Our target is a VOC domain-containing protein from Actinomycetota.

Target sequence: MLHHIELWVADLAASTSTLGWLLTQLGFEIDSTWPQGTSYRCADFYIVLESGPDVLPARHERCRPGLNHLAFTAGSREDVEHLAGQAVQRGFELLFPQLHPFAGGAQHYAAYLADPSGFEIELVARDDKQ

Starting minibinder: QTREERVVALAKEQVEFMRYYGGGEISPSQLEWLREQLDPEELELHLRIVEEEMARAEARRAARRAAQ

This is the structural model for those sequences.
Amino acid sequence: MLHHIELWVADLAASTSTLGWLLTQLGFEIDSTWPQGTSYRCADFYIVLESGPDVLPARHERCRPGLNHLAFTAGSREDVEHLAGQAVQRGFELLFPQLHPFAGGAQHYAAYLADPSGFEIELVARDDKQ
Amino acid sequence: QTREERVVALAKEQVEFMRYYGGGEISPSQLEWLREQLDPEELELHLRIVEEEMARAEARRAARRAAQ
Repeated sequence: MLHHIELWVADLAASTSTLGWLLTQLGFEIDSTWPQGTSYRCADFYIVLESGPDVLPARHERCRPGLNHLAFTAGSREDVEHLAGQAVQRGFELLFPQLHPFAGGAQHYAAYLADPSGFEIELVARDDKQ
Repeated sequence: QTREERVVALAKEQVEFMRYYGGGEISPSQLEWLREQLDPEELELHLRIVEEEMARAEARRAARRAAQ
């Protein structure tokens, strides 16, 4: 079970406006804030957005060994469409628009989003059949 | 946008997904969806473009390895 994840970002205000907003739409709540970071909690785990003094002034490099992207279950297919549309208005880019919503295949309804700093987020619709 | 242009655009997205999210191949599930969206001639063009683009990507990776 994950306890938490820390995401280091070059521009906290910008990332709060995109990634932070998206986390709140996914059901995370702001748990605490301090001058260089904010934590977002969902049940027993949390995600930190932080821009401390050791963060390099660079975009996220998803092709280096490490974090390629994060995926979240985002409700129904309709919820995924609504949230992806709002995310684009917030400055995310919808990736693979021609393949959308089945870029990952016919059995995987998802939106793939990139924020301006290079983090990529996948929103996955819940399969309502068990 | 012409029918051919749409197929080319879709194939380029498929290549991006294969390179940066997938395992380097079109999965059976992805192929199932493609067959629903494309007729046989369109699918053949799609798959040819994907093959050509993946070959270019491999050639570039090989060139980088040789330069190291």

Every structure and effect you'll meet here comes from comparing computed predictions, and none is measured.

## Variant 1: positions 13 and 21

We begin with p.Glu13Asp/p.Tyr21Met, which is expected to be a stronger binder than the starting design and becomes our incumbent. Both mutations sit in helix 1. The shorter Asp13 still lies against target residues Phe96 through Leu99, keeping the hydrogen bond to the Qln98 backbone but not to that of Leu99. Met21 stays against the target's His69, Phe96 and Tyr112, giving up Arg62 and a hydrogen bond to Glu120. Binder Ala9 now reaches target Gln98. We can't tell from this pair alone which mutation helps.

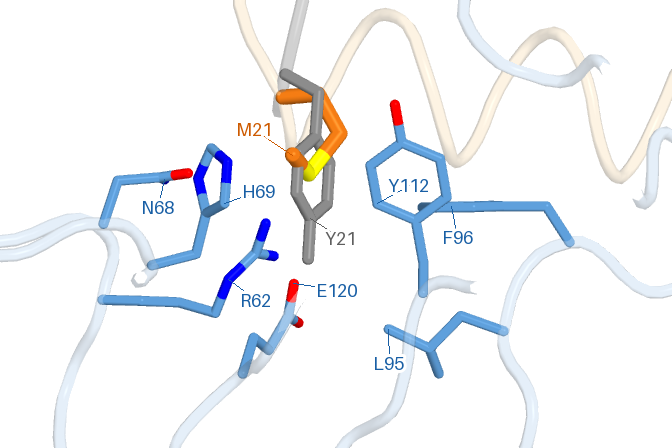
Here is p.Tyr21Met, with the old side chain in gray, the new in orange, and target residues including His69, Phe96, Tyr112 and Glu120 in blue. The close-ups each come from a single predicted structure, whose polar contacts are dashed; the text goes by what most predictions agree on, which may be fewer bonds.

## Variant 2: along helix 1

Next, p.Leu10Asn/p.Glu16Tyr/p.Tyr20Thr/p.Met21Phe is computed to be highly unfavorable. In the incumbent, these positions touch target residues including Leu99, Phe96, Arg62 and His69. The variant can't be placed reliably on the target, so we have no new contacts to explain the loss.

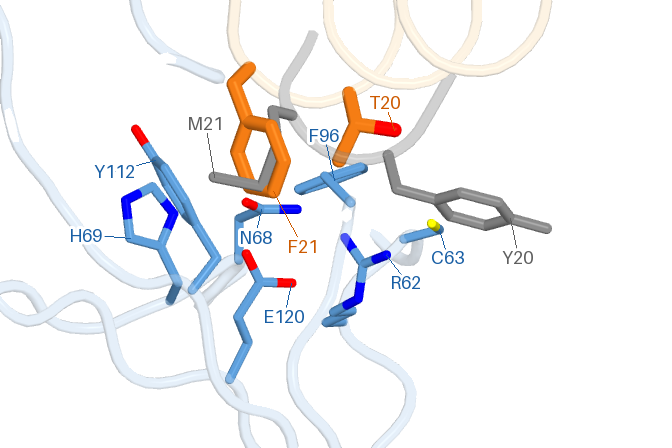
We see p.Tyr20Thr/p.Met21Phe with target Arg62, His69, Phe96 and Tyr112.

## Variant 3: positions 9, 16, 21 and 32

With p.Ala9Ser/p.Glu16Tyr/p.Met21Arg/p.Glu32Asp, we expect a much weaker binder. Ser9 and Tyr16 keep their target partners, Gln98 and Phe96, while Asp32 in helix 2 now only grazes target Ala106. Arg21 hydrogen bonds to target His69 but loses methionine's contact with Phe96. A charge among those rings may be costly, though that mutation isn't isolated.

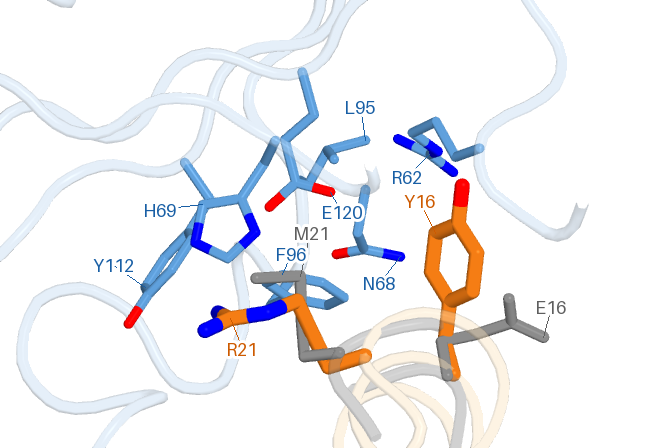
This is p.Glu16Tyr/p.Met21Arg near target His69, Phe96 and Tyr112.

## Variant 4: positions 10 and 33

The pair p.Leu10His/p.Trp33Phe is computed to be unfavorable. His10 gains a hydrogen bond to the backbone of target Gln98 but lets go of Leu99. In helix 2, the smaller Phe33 retains target Leu99 and Phe102 and loses Ala106. Perhaps the new bond can't repay the lost nonpolar contact.

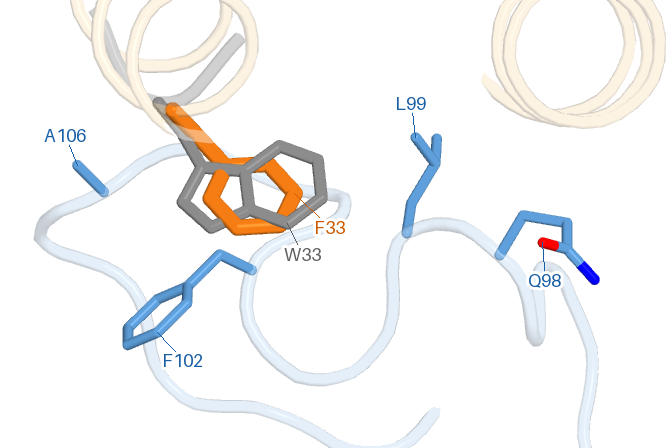
The view shows p.Trp33Phe with target Leu99, Phe102 and Ala106.

## Variant 5: position 10

Now take p.Leu10Phe, which is expected to be a stronger binder and is carried forward. The ring meets the same target residues as leucine, Gln98 and Leu99. Meanwhile, binder Trp33 trades its packing against target Leu99 and Ala106 for contact with Pro101 and a hydrogen bond to the Leu99 backbone. The gain may come from the broader ring, the tryptophan's adjustment, or both.

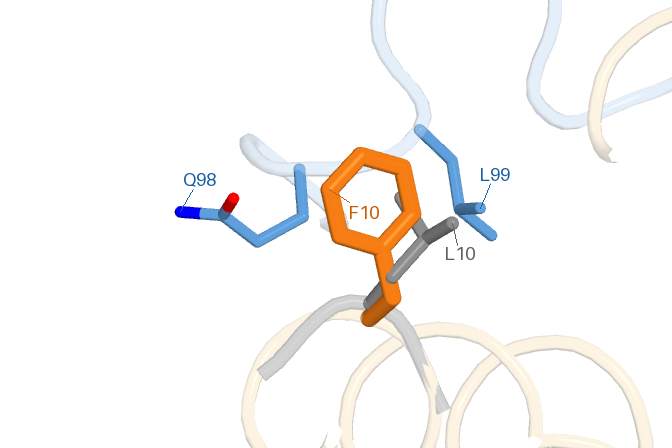
Here p.Leu10Phe appears beside target Gln98 and Leu99.

## Variant 6: position 16

On its own, p.Glu16Tyr is computed to be neutral, so the incumbent stays. Either side chain rests against target Phe96. This suggests that Tyr16 was not by itself the trouble in variants 2 and 3.

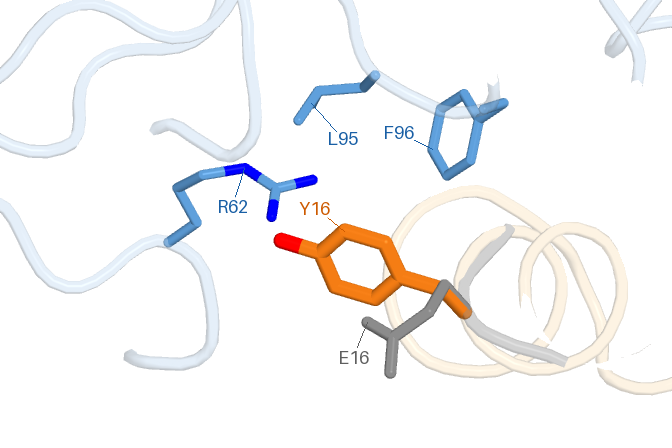
We see p.Glu16Tyr with target Arg62, Leu95 and Phe96.

## Variant 7: position 13

The reversion p.Asp13Glu is expected to be a much weaker binder. Yet glutamate adds contact with target Pro97 and a hydrogen bond to the Leu99 backbone, and binder Trp33 regains target Ala106. Notice, though, that binder Ala9 loses target Gln98. The extra methylene may hold helix 1 away from this target loop, so additional contacts need not mean a better fit.

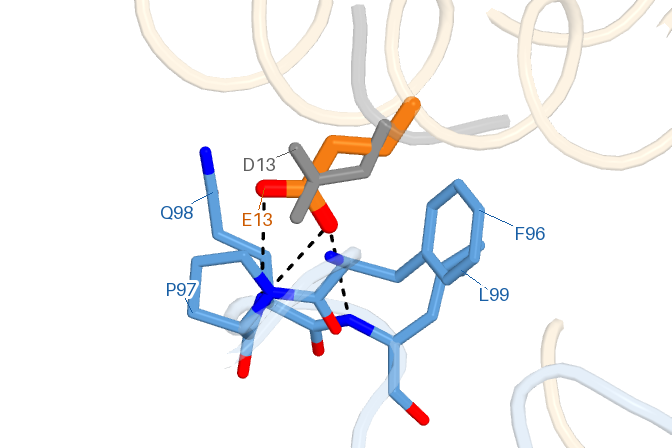
This is p.Asp13Glu beside target Phe96 through Leu99.

## Variant 8: positions 30 and 32

In helix 2, p.Gln30Leu/p.Glu32Asn is computed to be strongly unfavorable. The incumbent's Gln30 hydrogen bonds to the backbone of target Ala103, and its Glu32 to target Gln107. Leucine's side chain can't make such a bond, which may matter, but the prediction gives no dependable arrangement to inspect.

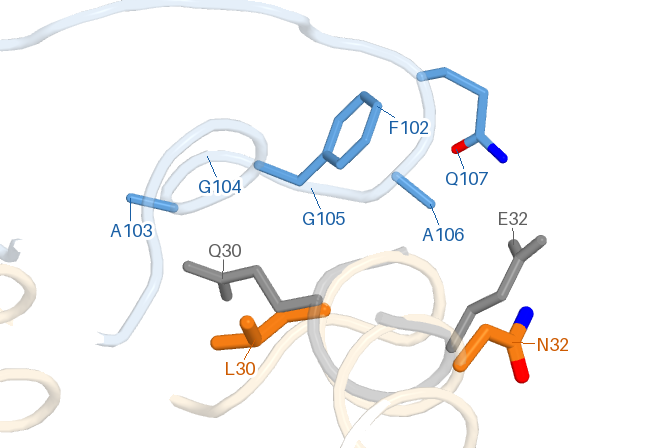
Laid onto the earlier design's pose, p.Gln30Leu/p.Glu32Asn appears with target Phe102 through Gln107.

## Variant 9: positions 13 and 21 again

We expect a far weaker binder from p.Asp13Tyr/p.Met21Ile. A bulky ring replaces the aspartate next to target Gln98, and a branched side chain replaces the methionine next to target His69 and Tyr112. Crowding is plausible, but the binder's placement is too uncertain to show it.

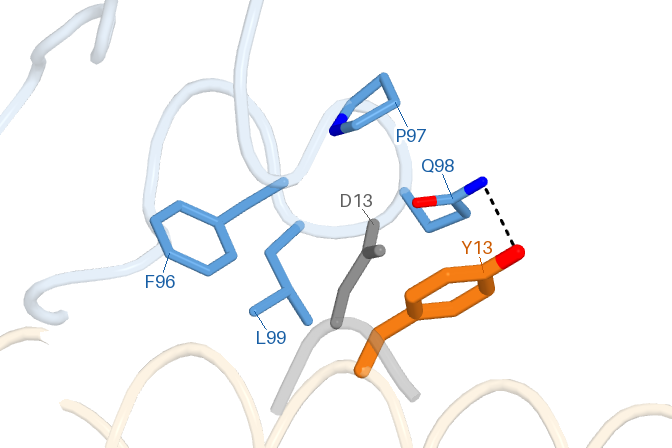
The view shows p.Asp13Tyr with target Phe96 through Leu99.

## Variant 10: methionine at 13

The single mutation p.Asp13Met is computed to be very unfavorable. Methionine lies along target Phe96 through Leu99 without aspartate's hydrogen bond to the Gln98 backbone. Binder Ala9 again loses target Gln98, and binder Trp33 exchanges its Leu99 bond and Pro101 contact for target Ala106. Taken with glutamate, this suggests that position 13 needs both shortness and a hydrogen bond acceptor.

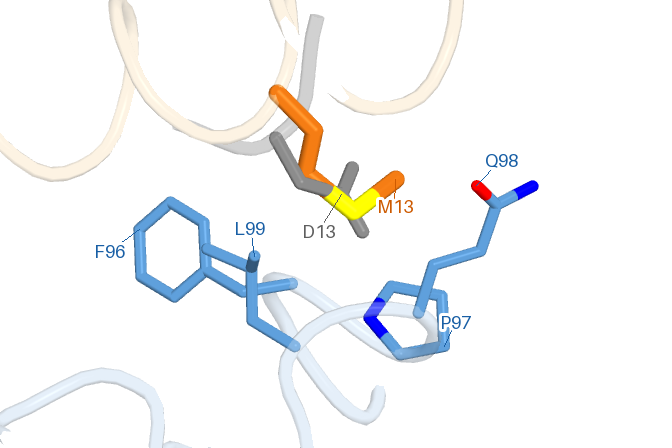
Here is p.Asp13Met alongside target Phe96 through Leu99.

## Variant 11: positions 20, 29, 32 and 57

The combination p.Tyr20Phe/p.Ser29Asp/p.Glu32Val/p.Ala57Val is computed to be favorable, and all four mutations join the incumbent. Where Tyr20 touches target Cys63 and bonds through its backbone to Asn68, Phe20 settles among the target's Arg62, His69, Phe96, Tyr112 and Glu120. It appears to take over from binder Met21, which loses Phe96, Tyr112 and Glu120.

Asp29 keeps serine's hydrogen bonds to the backbone of target Ala106 and Gln107, losing the bond to the Gln107 side chain but lying against both residues. Val32 still touches target Ala106, without glutamate's bond to Gln107. Position 57, in helix 3, has no lasting target contact either way. Phe20 is a tempting explanation, but it isn't tested alone.

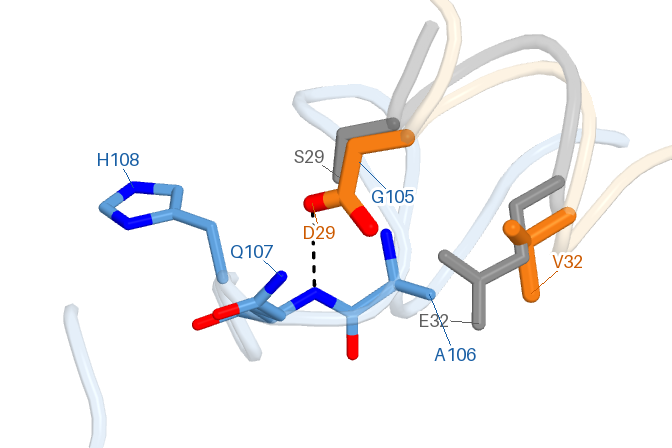
We see p.Ser29Asp/p.Glu32Val with target Gly105 through His108.

## Variant 12: position 45

Over in helix 3, p.Leu45Arg is expected to be a weaker binder. Neither residue consistently touches the target, so contacts don't explain this. An effect on the binder's own fold is one possibility.

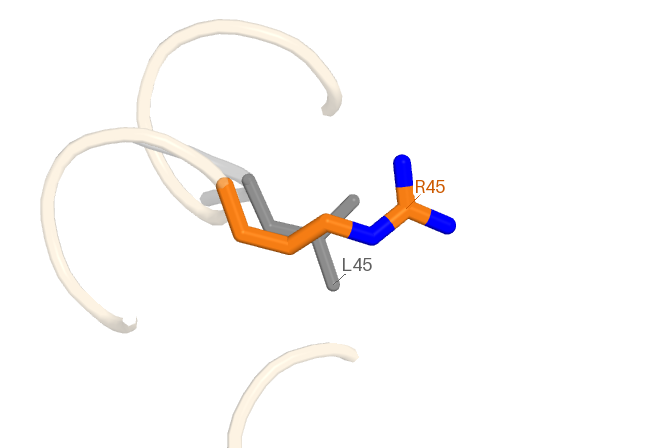
This is p.Leu45Arg, with no target residue near enough to draw.

## Variant 13: positions 12, 13, 20 and 29

Together, p.Lys12Arg/p.Asp13Glu/p.Phe20Tyr/p.Asp29Ser are computed to be unfavorable. Position 12 stays off the interface, and Glu13 again adds target Pro97 and the Leu99 backbone bond. Tyr20 hydrogen bonds to target Glu120 but loses His69 and Tyr112. Ser29 keeps the backbone bonds with less packing against target Ala106 and Gln107. Variant 7 makes Glu13 a suspect, although the loss here is smaller.

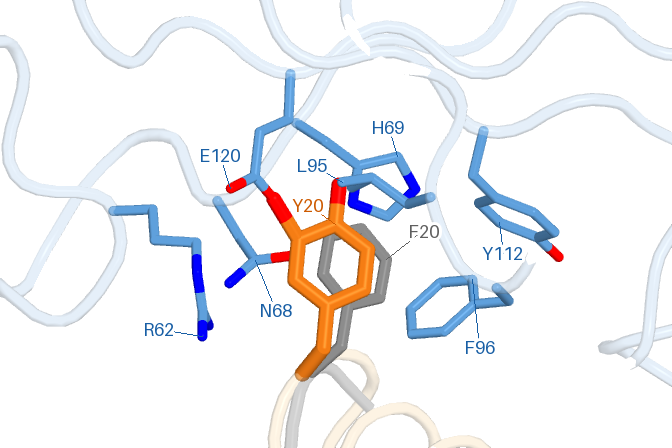
Here p.Phe20Tyr appears among target His69, Phe96, Tyr112 and Glu120.

## Variant 14: aspartate at 16

With p.Glu16Asp, predicted binding is essentially unchanged, and we keep the incumbent. The shorter acid still reaches target Phe96, though binder Phe10 loses target Leu99. Once more, position 16 looks tolerant.

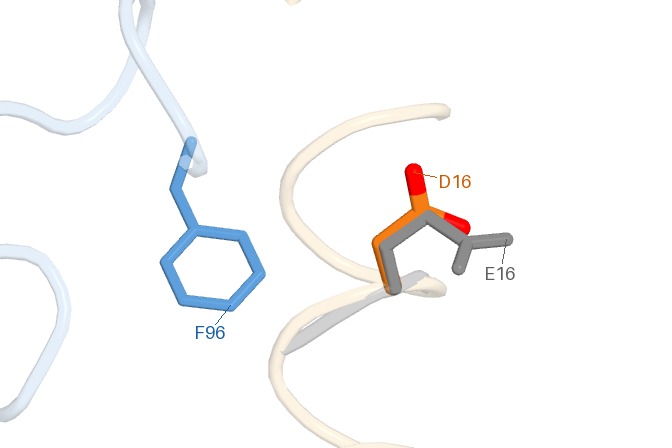
The view shows p.Glu16Asp beside target Phe96.

## Variant 15: positions 13, 17, 29 and 33

The set p.Asp13Ile/p.Phe17Val/p.Asp29Lys/p.Trp33Phe is expected to be a much weaker binder. It removes side chains that hydrogen bond to the target's backbone, along with the Phe17 ring that covers target Phe96, Ala103, Gly104 and Tyr112. No trustworthy bound structure emerges, and we can't divide the blame.

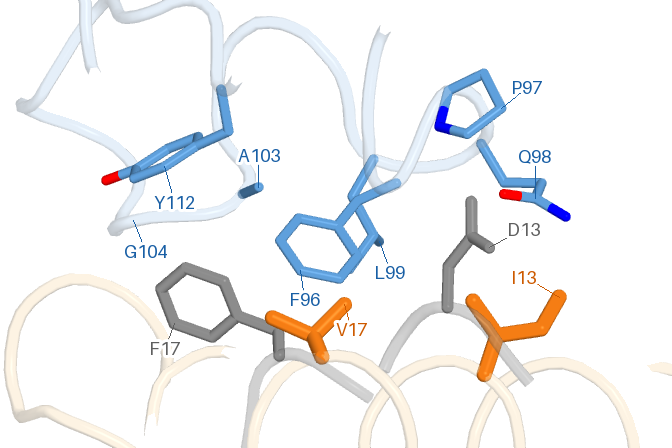
We see p.Asp13Ile/p.Phe17Val with target Phe96, Gln98, Ala103 and Tyr112.

## Variant 16: positions 13 and 20

Pairing p.Asp13Met/p.Phe20Tyr is computed to be highly unfavorable. Tyr20 keeps all of phenylalanine's partners and adds a hydrogen bond to target Glu120. Met13 loses the backbone bond to target Gln98, and binder Ala9 loses that residue too, while binder Phe17 picks up target Leu99. Given variant 10, methionine is the likelier cause.

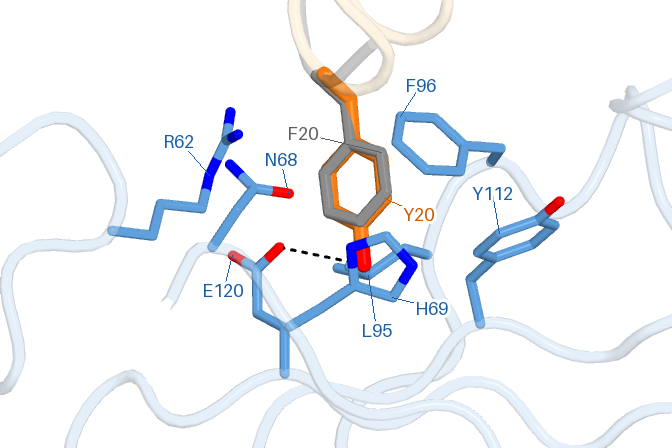
This is p.Phe20Tyr with target Arg62, His69, Tyr112 and Glu120.

## Variant 17: position 33

We expect p.Trp33Tyr to bind about as well as the incumbent, which stays. Tyrosine preserves the bond to the backbone of target Leu99 and the contact with Phe102. It loses target Pro101 but gains a bond to the His100 backbone and packing against Leu99 and Ala106. An aromatic ring bearing a hydrogen bond donor may be what counts.

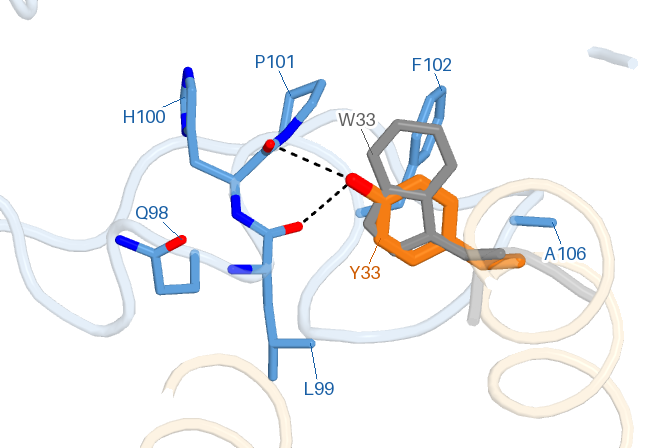
Here is p.Trp33Tyr near target Leu99, His100, Pro101 and Phe102.

## Variant 18: positions 10, 18, 24 and 30

The variant p.Phe10Ile/p.Met18Leu/p.Gly24Asn/p.Gln30Asn is computed to be unfavorable. Ile10 keeps target Gln98 but loses Leu99. Asn30 bonds to the backbone of target Phe102 as well as Ala103, yet no longer touches Gly104 and Gly105. Binder Trp33 loses target Pro101 and rests against Leu99 without its hydrogen bond. Position 18 in helix 1 and loop position 24 stay off the interface. Reduced packing may contribute, though no mutation is isolated.

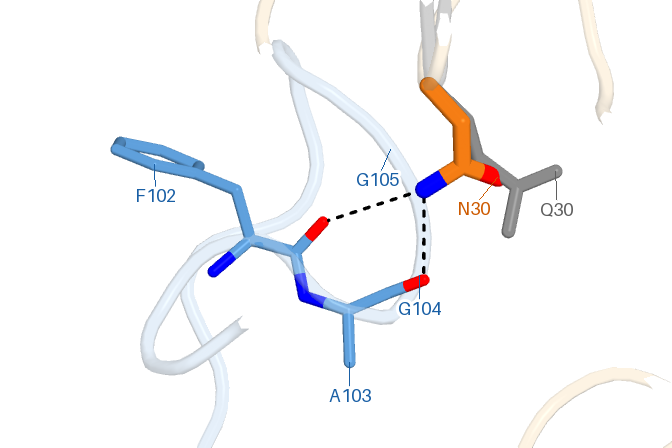
The view shows p.Gln30Asn with target Phe102 through Gly105.

## What this target wants

Our best design is variant 11, expected to be a much stronger binder than the start, with a confidently predicted interface. It carries p.Leu10Phe/p.Glu13Asp/p.Tyr20Phe/p.Tyr21Met/p.Ser29Asp/p.Glu32Val/p.Ala57Val.

Final sequence: QTREERVVAFAKDQVEFMRFMGGGEISPDQLVWLREQLDPEELELHLRIVEEEMARVEARRAARRAAQ

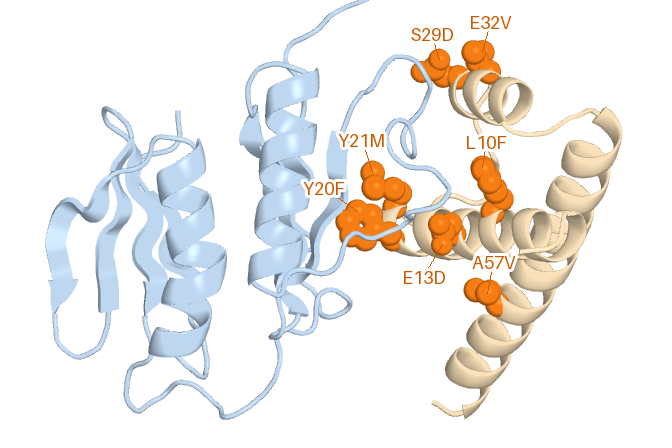
The whole final complex shows the target in pale blue and the binder in pale orange, with side chains that differ from the start as orange spheres.

So what do the predictions favor? Most clearly, they favor a short aspartate at binder position 13, bonded to the backbone of target Gln98. Around it on helix 1 they favor phenylalanines: at 10 against target Gln98 and Leu99, and at 17 and 20 against target Phe96 and Tyr112. Of those rings, only Phe10 is tested alone.

On helix 2, the favored design holds the backbone of the target's loop, with binder Asp29 bonding to Ala106 and Gln107, and binder Gln30 to Ala103. Position 33 suits an aromatic donor, either tryptophan or tyrosine, directed at target Leu99. Binder position 16 accepts glutamate, aspartate or tyrosine.

The predictions argue against longer side chains at binder position 13 and arginine at 45. Less certainly, since those mutations come in groups, they discourage shrinking the rings at 10 and 17 or removing the donors at 30 and 33. And they favor judging a new hydrogen bond by what happens to the fit around it.